A tryptophan in one of the target's helices was the most distinctive residue of the binding site, offering a broad aromatic face amid lysines, polar side chains and a few aliphatic ones. The target was a TIR domain-containing protein from Flavobacterium arcticum, and the binder was a minibinder of 73 residues. All structures and changes in binding described here were computed, and none was measured in the laboratory.

Target sequence: MDLIEGNKLKVFISYTVRDGEIDSHFLTKLNHQISEISTVYIDLIHNNSVNKQNRVVNELKKSDFIFLIRTEQTNNSKWVNKELSLARELNIPIVEFKHKELIKVGFQPIIKAIKHLNIKNNQRCS

Starting binder sequence: MGYHEERLLELGRMKLTEKQMKKRREIILSPAGINMVIGAIEGNIIKYNLAYHKFYNEIDDLVDEVEKEQAQQ

The two are predicted to dock like this:
């Protein structure tokens, strides 16, 4: 199927729920604020598949970027570590954001990153 | 299924102490375990997914604990 004009950046959000800081309310707000400017995958919200882990792998493989929202428990999440390892294996760039900063200033750092990367990613090979 | 299901099956094959068996039972009967069942019954994707991840985080932690204790033998 042919592509037409510029593409939205495809962003996979990596996070852990281990510490209770990142929850469904936070992720729903993030989704609402960035889904207009990107094709975003947030596993908690979007994974309606029976084969949950296969869905995650497939969505990650299709992503232009991994946006990691780092908390104190991020390094203790085997799930996040598997996602990051796969991203590195596939040469998918990882951009980190600190949850503490997002609480202070809102989602603007993520929004700015998406807009900046959309400009660079708005190349169309023909 | 995938990684999470394999960890639960792995736990079932391990020789667990009484303390570890009690922890496994507590995880199964935990709010996360119960909410996974409720989320599936209600067709509530977000509730199910949150409970799913919390449940398997606890299973992972227990498997790691058991492996650590057995490696000291």
């Amino acid at each position: 199927m042919d592509l037409i004009e510029g593409n939205k950046l495809k962003v996979f959000i990596s996070y852990t729920v281990r510490d209770g800081e990142i929850d469904s309310h936070f992720l729903t707000k993030l989704n609402h604020q960035i889904s207009e400017i990107s094709t975003v995958y947030i596993d908690l919200i979007h994974n309606n598949s029976v084969n949950k882990q296969n869905r995650v792998v497939n969505e990650l493989k299709k992503s232009d970027f991994i946006f990691l929202i780092r908390t104190e428990q991020t390094n203790n999440s085997k799930w996040v570590n598997k996602e990051l390892s796969l991203a590195r294996e596939l040469n998918i760039p990882i951009v980190e954001f600190k949850h503490k900063e997002l609480i202070k200033v809102g989602f603007q750092p993520i929004i700015k990153a998406i807009k900046h990367l959309n400009i660079k990613n708005n190349q169309r090979c023909s | 299924m995938g990684y999470h299901e394999e960890r639960l099956l792995e736990l079932g094959r391990m020789k667990l102490t009484e303390k570890q068996m009690k922890k496994r039972r507590e995880i199964i009967l935990s709010p996360a375990g119960i909410n996974m069942v409720i989320g599936a019954i209600e067709g509530n994707i977000i509730k199910y997914n949150l409970a799913y991840h919390k449940f398997y985080n606890e299973i992972d932690d227990l498997v790691d604990e058991v492996e650590k204790e057995q490696a000291q033998q």

Binder helix 1 lay against target Q53, K78, W79 and K82. Helix 4 ran from target N48 and K52, past D43, L44 and V17, to R18 and K78. Each mutant was built on, and compared with, the best design so far, called the baseline.

The first mutant combined L to Y at position 50 with D to T at position 61, and its predicted affinity was lower. In helix 4, binder L50 had rested against target V17 and L44, while binder D61 formed a salt bridge with target R18. Tyrosine may have been too bulky for that aliphatic patch, and threonine could not supply the charge. The mutant could not be placed reliably on the target, so these explanations remained inferences.

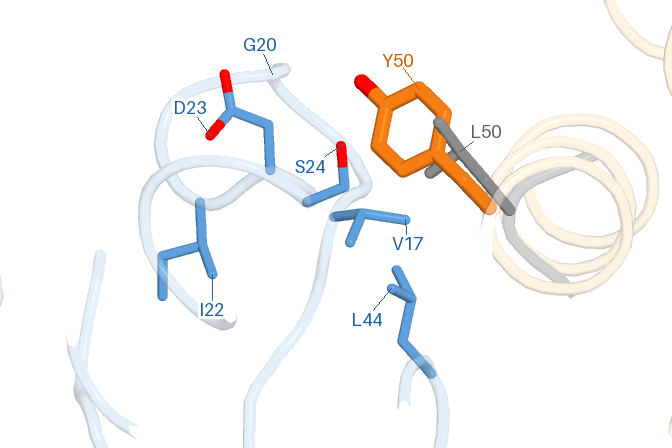
L to Y at position 50, with the old side chain in gray, the new one in orange and target residues, including V17, S24 and L44, in blue. The close-ups each come from a single predicted structure, whose polar contacts are dashed; the text follows the consensus of the predictions, so the two can differ.

With H to F at position 53 and N to L at position 57, predicted affinity fell. Binder H53 had hydrogen-bonded to target D43 and touched W79, and binder N57 had lain against target R18. Both replacements put hydrocarbon beside charged groups, a plausible cost, although no dependable model of the complex emerged.

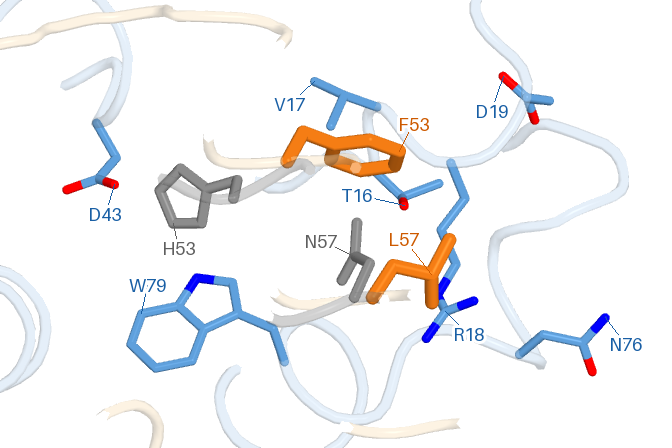
H to F at position 53 and N to L at position 57, overlaid on the earlier design's pose near target R18, D43 and W79.

Pairing I to L at position 46 with H to N at position 53 also lowered predicted affinity. Binder I46 had fitted against target L44 and I45, where leucine would present a different shape. Asparagine at 53 was still polar, but perhaps too small to span target D43 and W79 as histidine had. The binding arrangement was uncertain, and the two effects could not be separated.

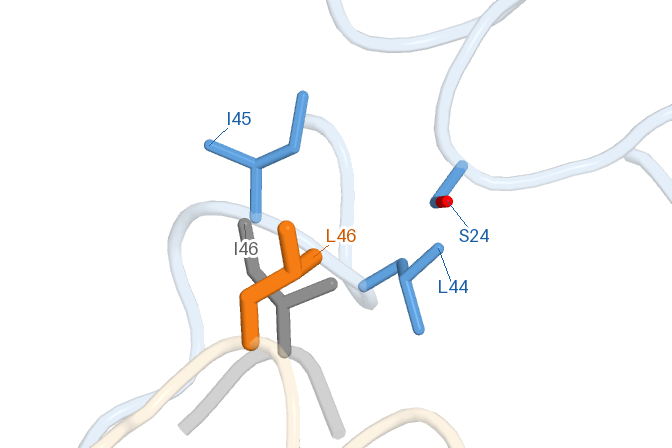
I to L at position 46, beside target S24, L44 and I45.

Predicted affinity was lower for I to V at position 46 together with N to K at position 57. Valine offered one carbon fewer to target L44 and I45, and lysine brought a positive charge to a position that adjoined target R18. Either could have hurt, but the prediction did not settle on a trustworthy complex.

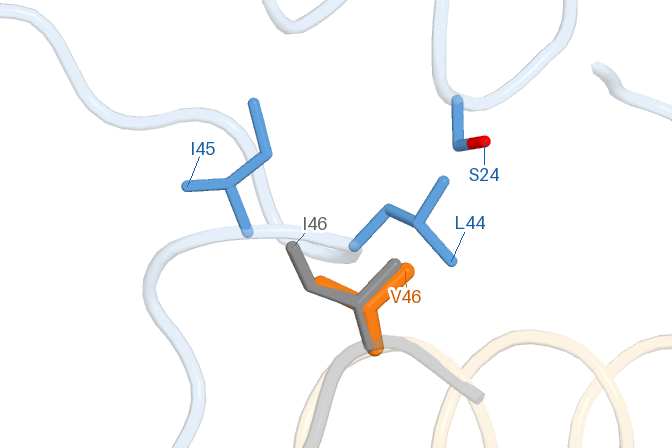
I to V at position 46, beside target S24, L44 and I45.

The next mutant carried N to S at position 49 and D to V at position 60, and had lower predicted affinity. Binder N49 had hydrogen-bonded to the backbone of target L44 and N47, and also to K52, a network that the shorter serine probably could not span. Binder D60 had only grazed target R18, though valine removed a complementary charge. The mutant's contacts could not be established.

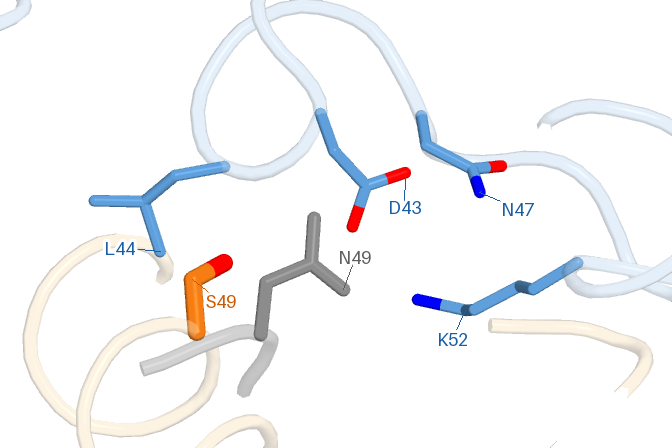
N to S at position 49, among target D43, L44, N47 and K52.

In helix 1, Y to W at position 3 left predicted affinity essentially unchanged. Binder Y3 had made a backbone hydrogen bond with target Q53 and leaned on K82. The larger indole touched target Q53, W79 and K82, but the hydrogen bond disappeared, as did the packing of binder H4 against target Q53. Gains and losses may have cancelled, and the starting design remained the baseline.

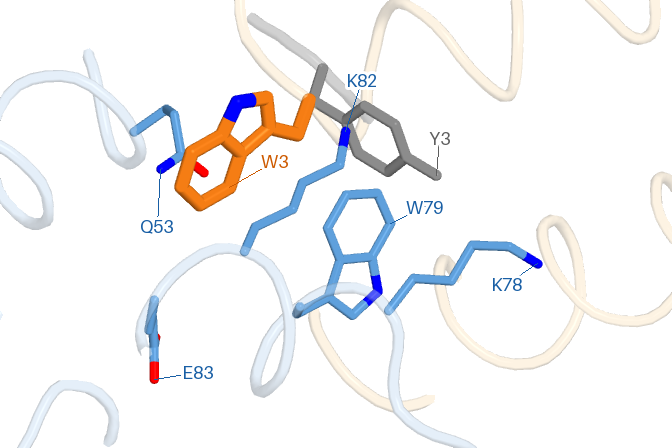
Y to W at position 3, near target Q53, W79 and K82.

Combining H to R at position 4 with Y to N at position 52 gave higher predicted affinity. Binder H4 had hydrogen-bonded to target Q53 and touched both Q53 and W79, whereas R4 kept only W79. Binder Y52 had lain along target K52, but N52 had no persistent partner. Elsewhere, binder H53 gained contact with target Y15. Arginine can stack favorably on an indole, yet the contacts, mostly losses, did not explain the improvement. Both mutations entered the baseline.

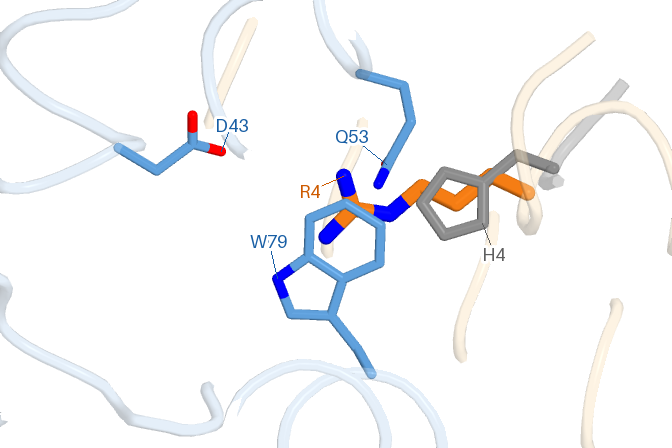
H to R at position 4, near target D43, Q53 and W79.

On this baseline, Y to R at position 3 lowered predicted affinity. The tyrosine had by then settled against target K78, W79 and K82. Arginine gave up the aromatic ring and brought a positive charge toward two lysines, a likely mismatch, although the mutant's position on the target was unresolved.

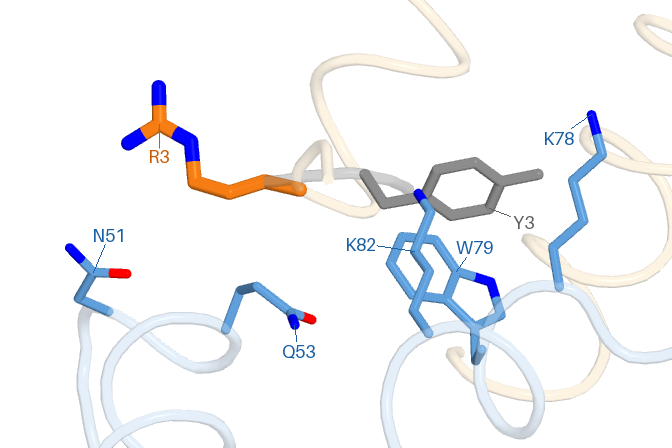
Y to R at position 3, near target Q53, K78, W79 and K82.

R to Y at position 4, made with Y to F at position 56, likewise reduced predicted affinity. Where binder R4 had rested on target W79, tyrosine merely brushed Q53 and W79. Neither residue at binder position 56 engaged the target consistently, and binder L50 picked up contact with target V17. Weaker packing on the tryptophan seemed the likelier cause, but it was not isolated.

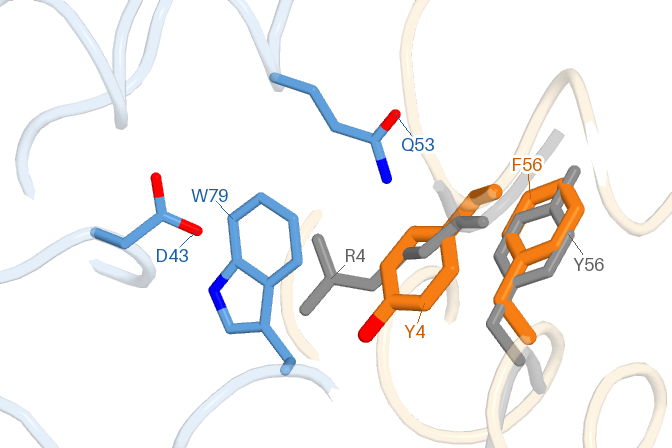
R to Y at position 4 and Y to F at position 56, shown with target D43, Q53 and W79.

Predicted affinity rose with N to R at position 52 and D to K at position 64. Unlike the asparagine, binder R52 reached the target, forming a salt bridge with D43 and lying along K52. Binder K64 gave up the aspartate's salt bridge with target K78 and hydrogen-bonded to the backbone of N76, despite approaching the positive R18. Binder M1, R7 and H53 gained packing against target L86, W79 and D43, respectively. Meanwhile, binder Y3 left target K78 and K82, and binder N49 lost its bond to target K52. The reach of the two long side chains may have outweighed these losses, and both were carried forward.

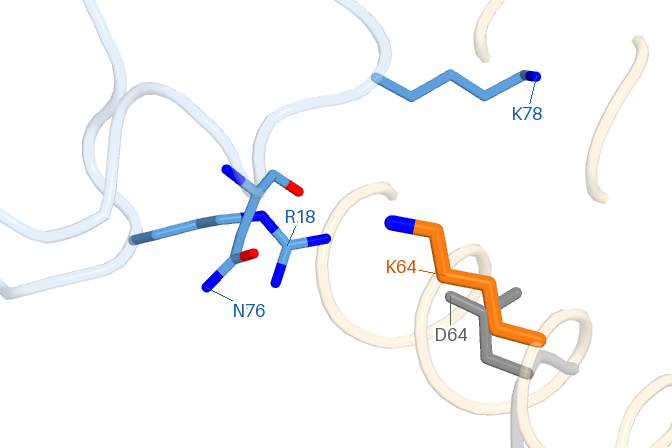
D to K at position 64, near target R18, N76 and K78.

I to R at position 45 with I to M at position 46 made predicted affinity much lower. The binder's two isoleucines had covered target N48 and target L44 and I45, respectively. Longer, more flexible side chains, one of them charged, may have disrupted this compact packing, but no credible complex was available to confirm it.

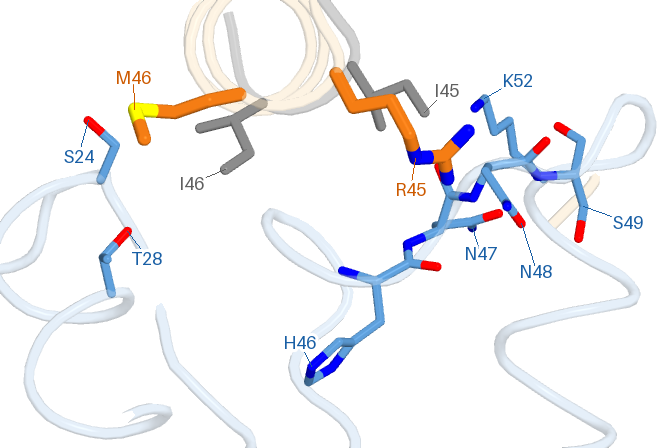
I to R at position 45 and I to M at position 46, overlaid on the earlier design's pose near target S24, N47, N48 and K52.

Predicted affinity dropped sharply with R to A at position 52 and H to L at position 53. Alanine lost the arginine's contacts with target D43 and K52. Leucine retained the histidine's packing against target Y15, V17 and L44, but lost its hydrogen bond to Y15 and its contact with D43. Binder M1 also left target L86, and binder N57 lost a backbone hydrogen bond with target R18. Renewed contacts by binder Y3 and N49 did not compensate. Depriving target D43 of both partners at once was a plausible cause.

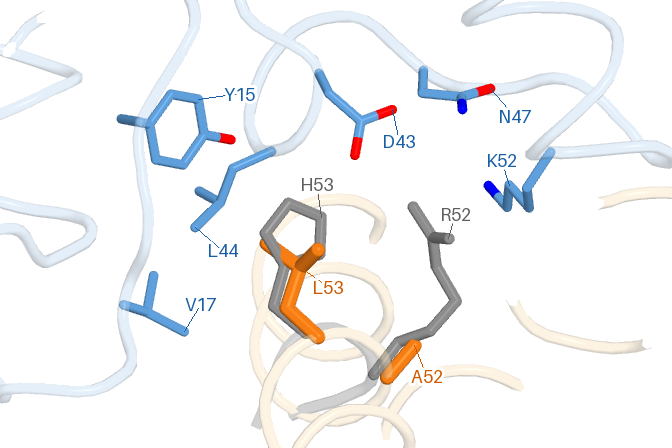
R to A at position 52 and H to L at position 53, among target Y15, V17, D43, L44 and K52.

The combination of R to Y at position 4 and R to S at position 52 had far lower predicted affinity. It removed the arginine on target W79 and the one beside target D43 and K52, and left the docking in doubt. Tyrosine at position 4 had now appeared in two mutants with reduced predicted binding, although never alone.

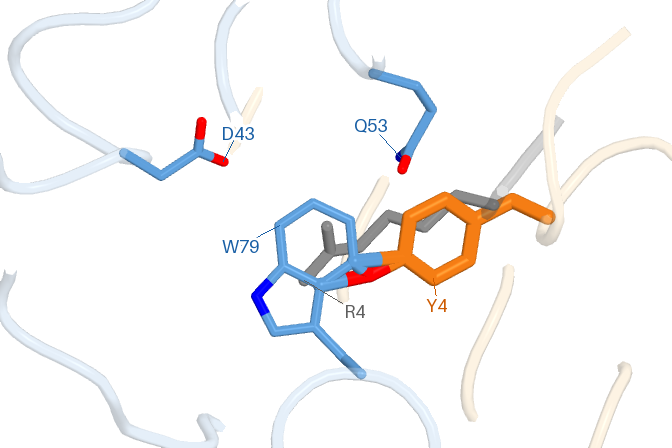
R to Y at position 4, near target D43, Q53 and W79.

Y to W at position 3, made on the current baseline, gave much higher predicted affinity. Here the tyrosine had touched only target Q53 and V57, whereas tryptophan spread across Q53, W79, K82, E83 and L86. Binder N49 gained hydrogen bonds to target K52 and the D43 backbone, and binder L50 met target V17. Binder M1 lost target L86, and binder R52 lost its salt bridge with target D43, which was evidently dispensable here. As the only mutation, W3 accounted for the gain, probably by covering more surface. Its earlier neutrality suggested that the benefit depended on the intervening mutations. It joined the baseline.

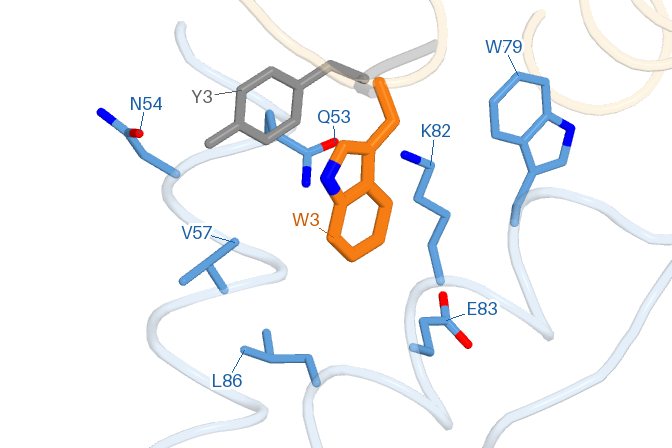
Y to W at position 3, among target Q53, W79, K82, E83 and L86.

With L to A at position 9 and L to K at position 16, predicted affinity fell steeply. Neither binder leucine, in helix 1 and a loop respectively, had maintained contact with the target, so the interface offered no explanation. They may have supported the binder's own fold, but the mutant complex was too uncertain to tell.

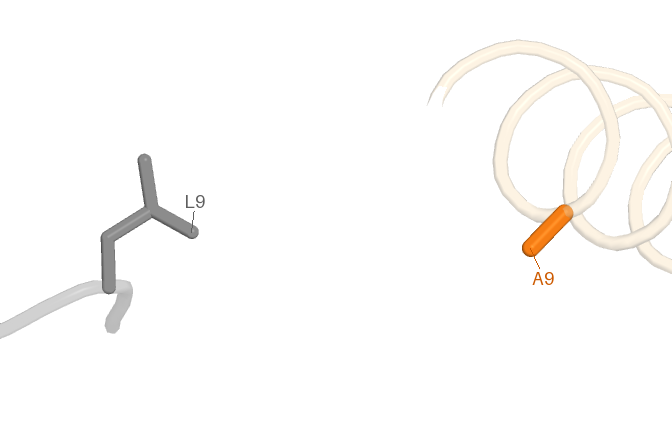
L to A at position 9, overlaid on the earlier design's pose, with no target residue near enough to draw.

R to I at position 4 with R to D at position 52 produced much lower predicted affinity. Binder R4 had rested on target W79 and binder R52 along target K52. Isoleucine lacked arginine's reach and flat end group, while aspartate placed a negative charge in the vicinity of target D43. Both were possible costs, though no reliable arrangement was found.

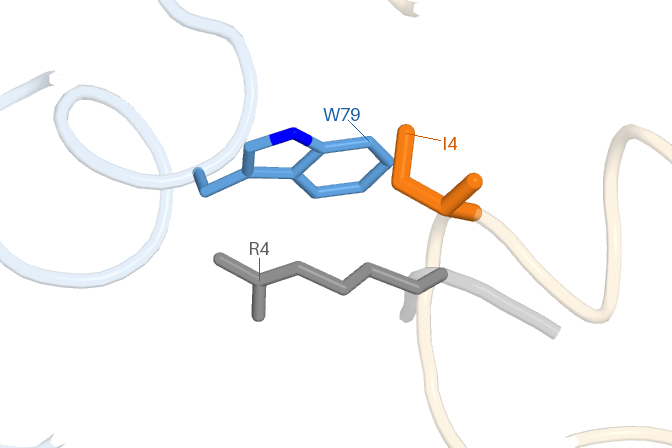
R to I at position 4, overlaid on the earlier design's pose beside target W79.

The best design overall therefore differed from the start by Y to W at position 3, H to R at position 4, Y to R at position 52 and D to K at position 64. Its interface was modelled with confidence, and its predicted affinity was much higher than that of the starting design.

Final binder sequence: MGWREERLLELGRMKLTEKQMKKRREIILSPAGINMVIGAIEGNIIKYNLARHKFYNEIDDLVKEVEKEQAQQ

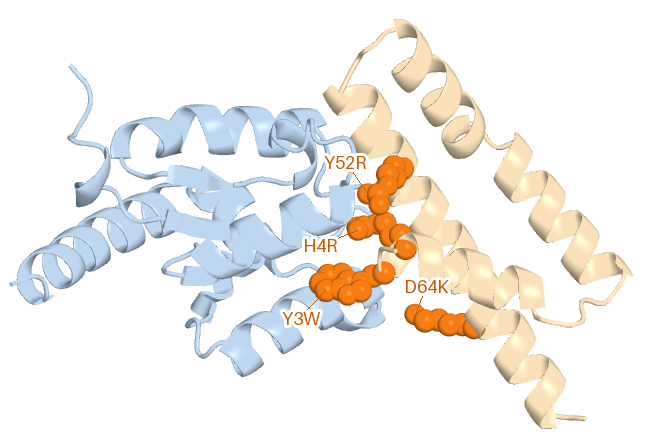
The final complex, with the target in pale blue, the binder in pale orange and side chains that differ from the start as orange spheres.

Overall, the predictions favored a binder that surrounded target W79, which in the final model met binder W3, R4, R7, Y56 and N57. Position 3 was best served by a large aromatic ring, with arginine at position 4 beside it. Along helix 4, the favored design kept aliphatic I45, I46 and L50 against target N48, L44, I45 and V17. It used the amide of binder N49 to bind the target backbone, and binder H53 to hydrogen-bond with target D43. Long basic residues were accommodated at positions 52 and 64, while binder D60 and D61 paired with target R18.

The predictions disfavored arginine at position 3. They also disfavored mutants that replaced H53 or R4, shortened N49 or R52, reshaped the aliphatic contacts, removed the acids near target R18, or changed the binder's leucines at 9 and 16. Because those mutations came in pairs, the evidence against any single one remained provisional.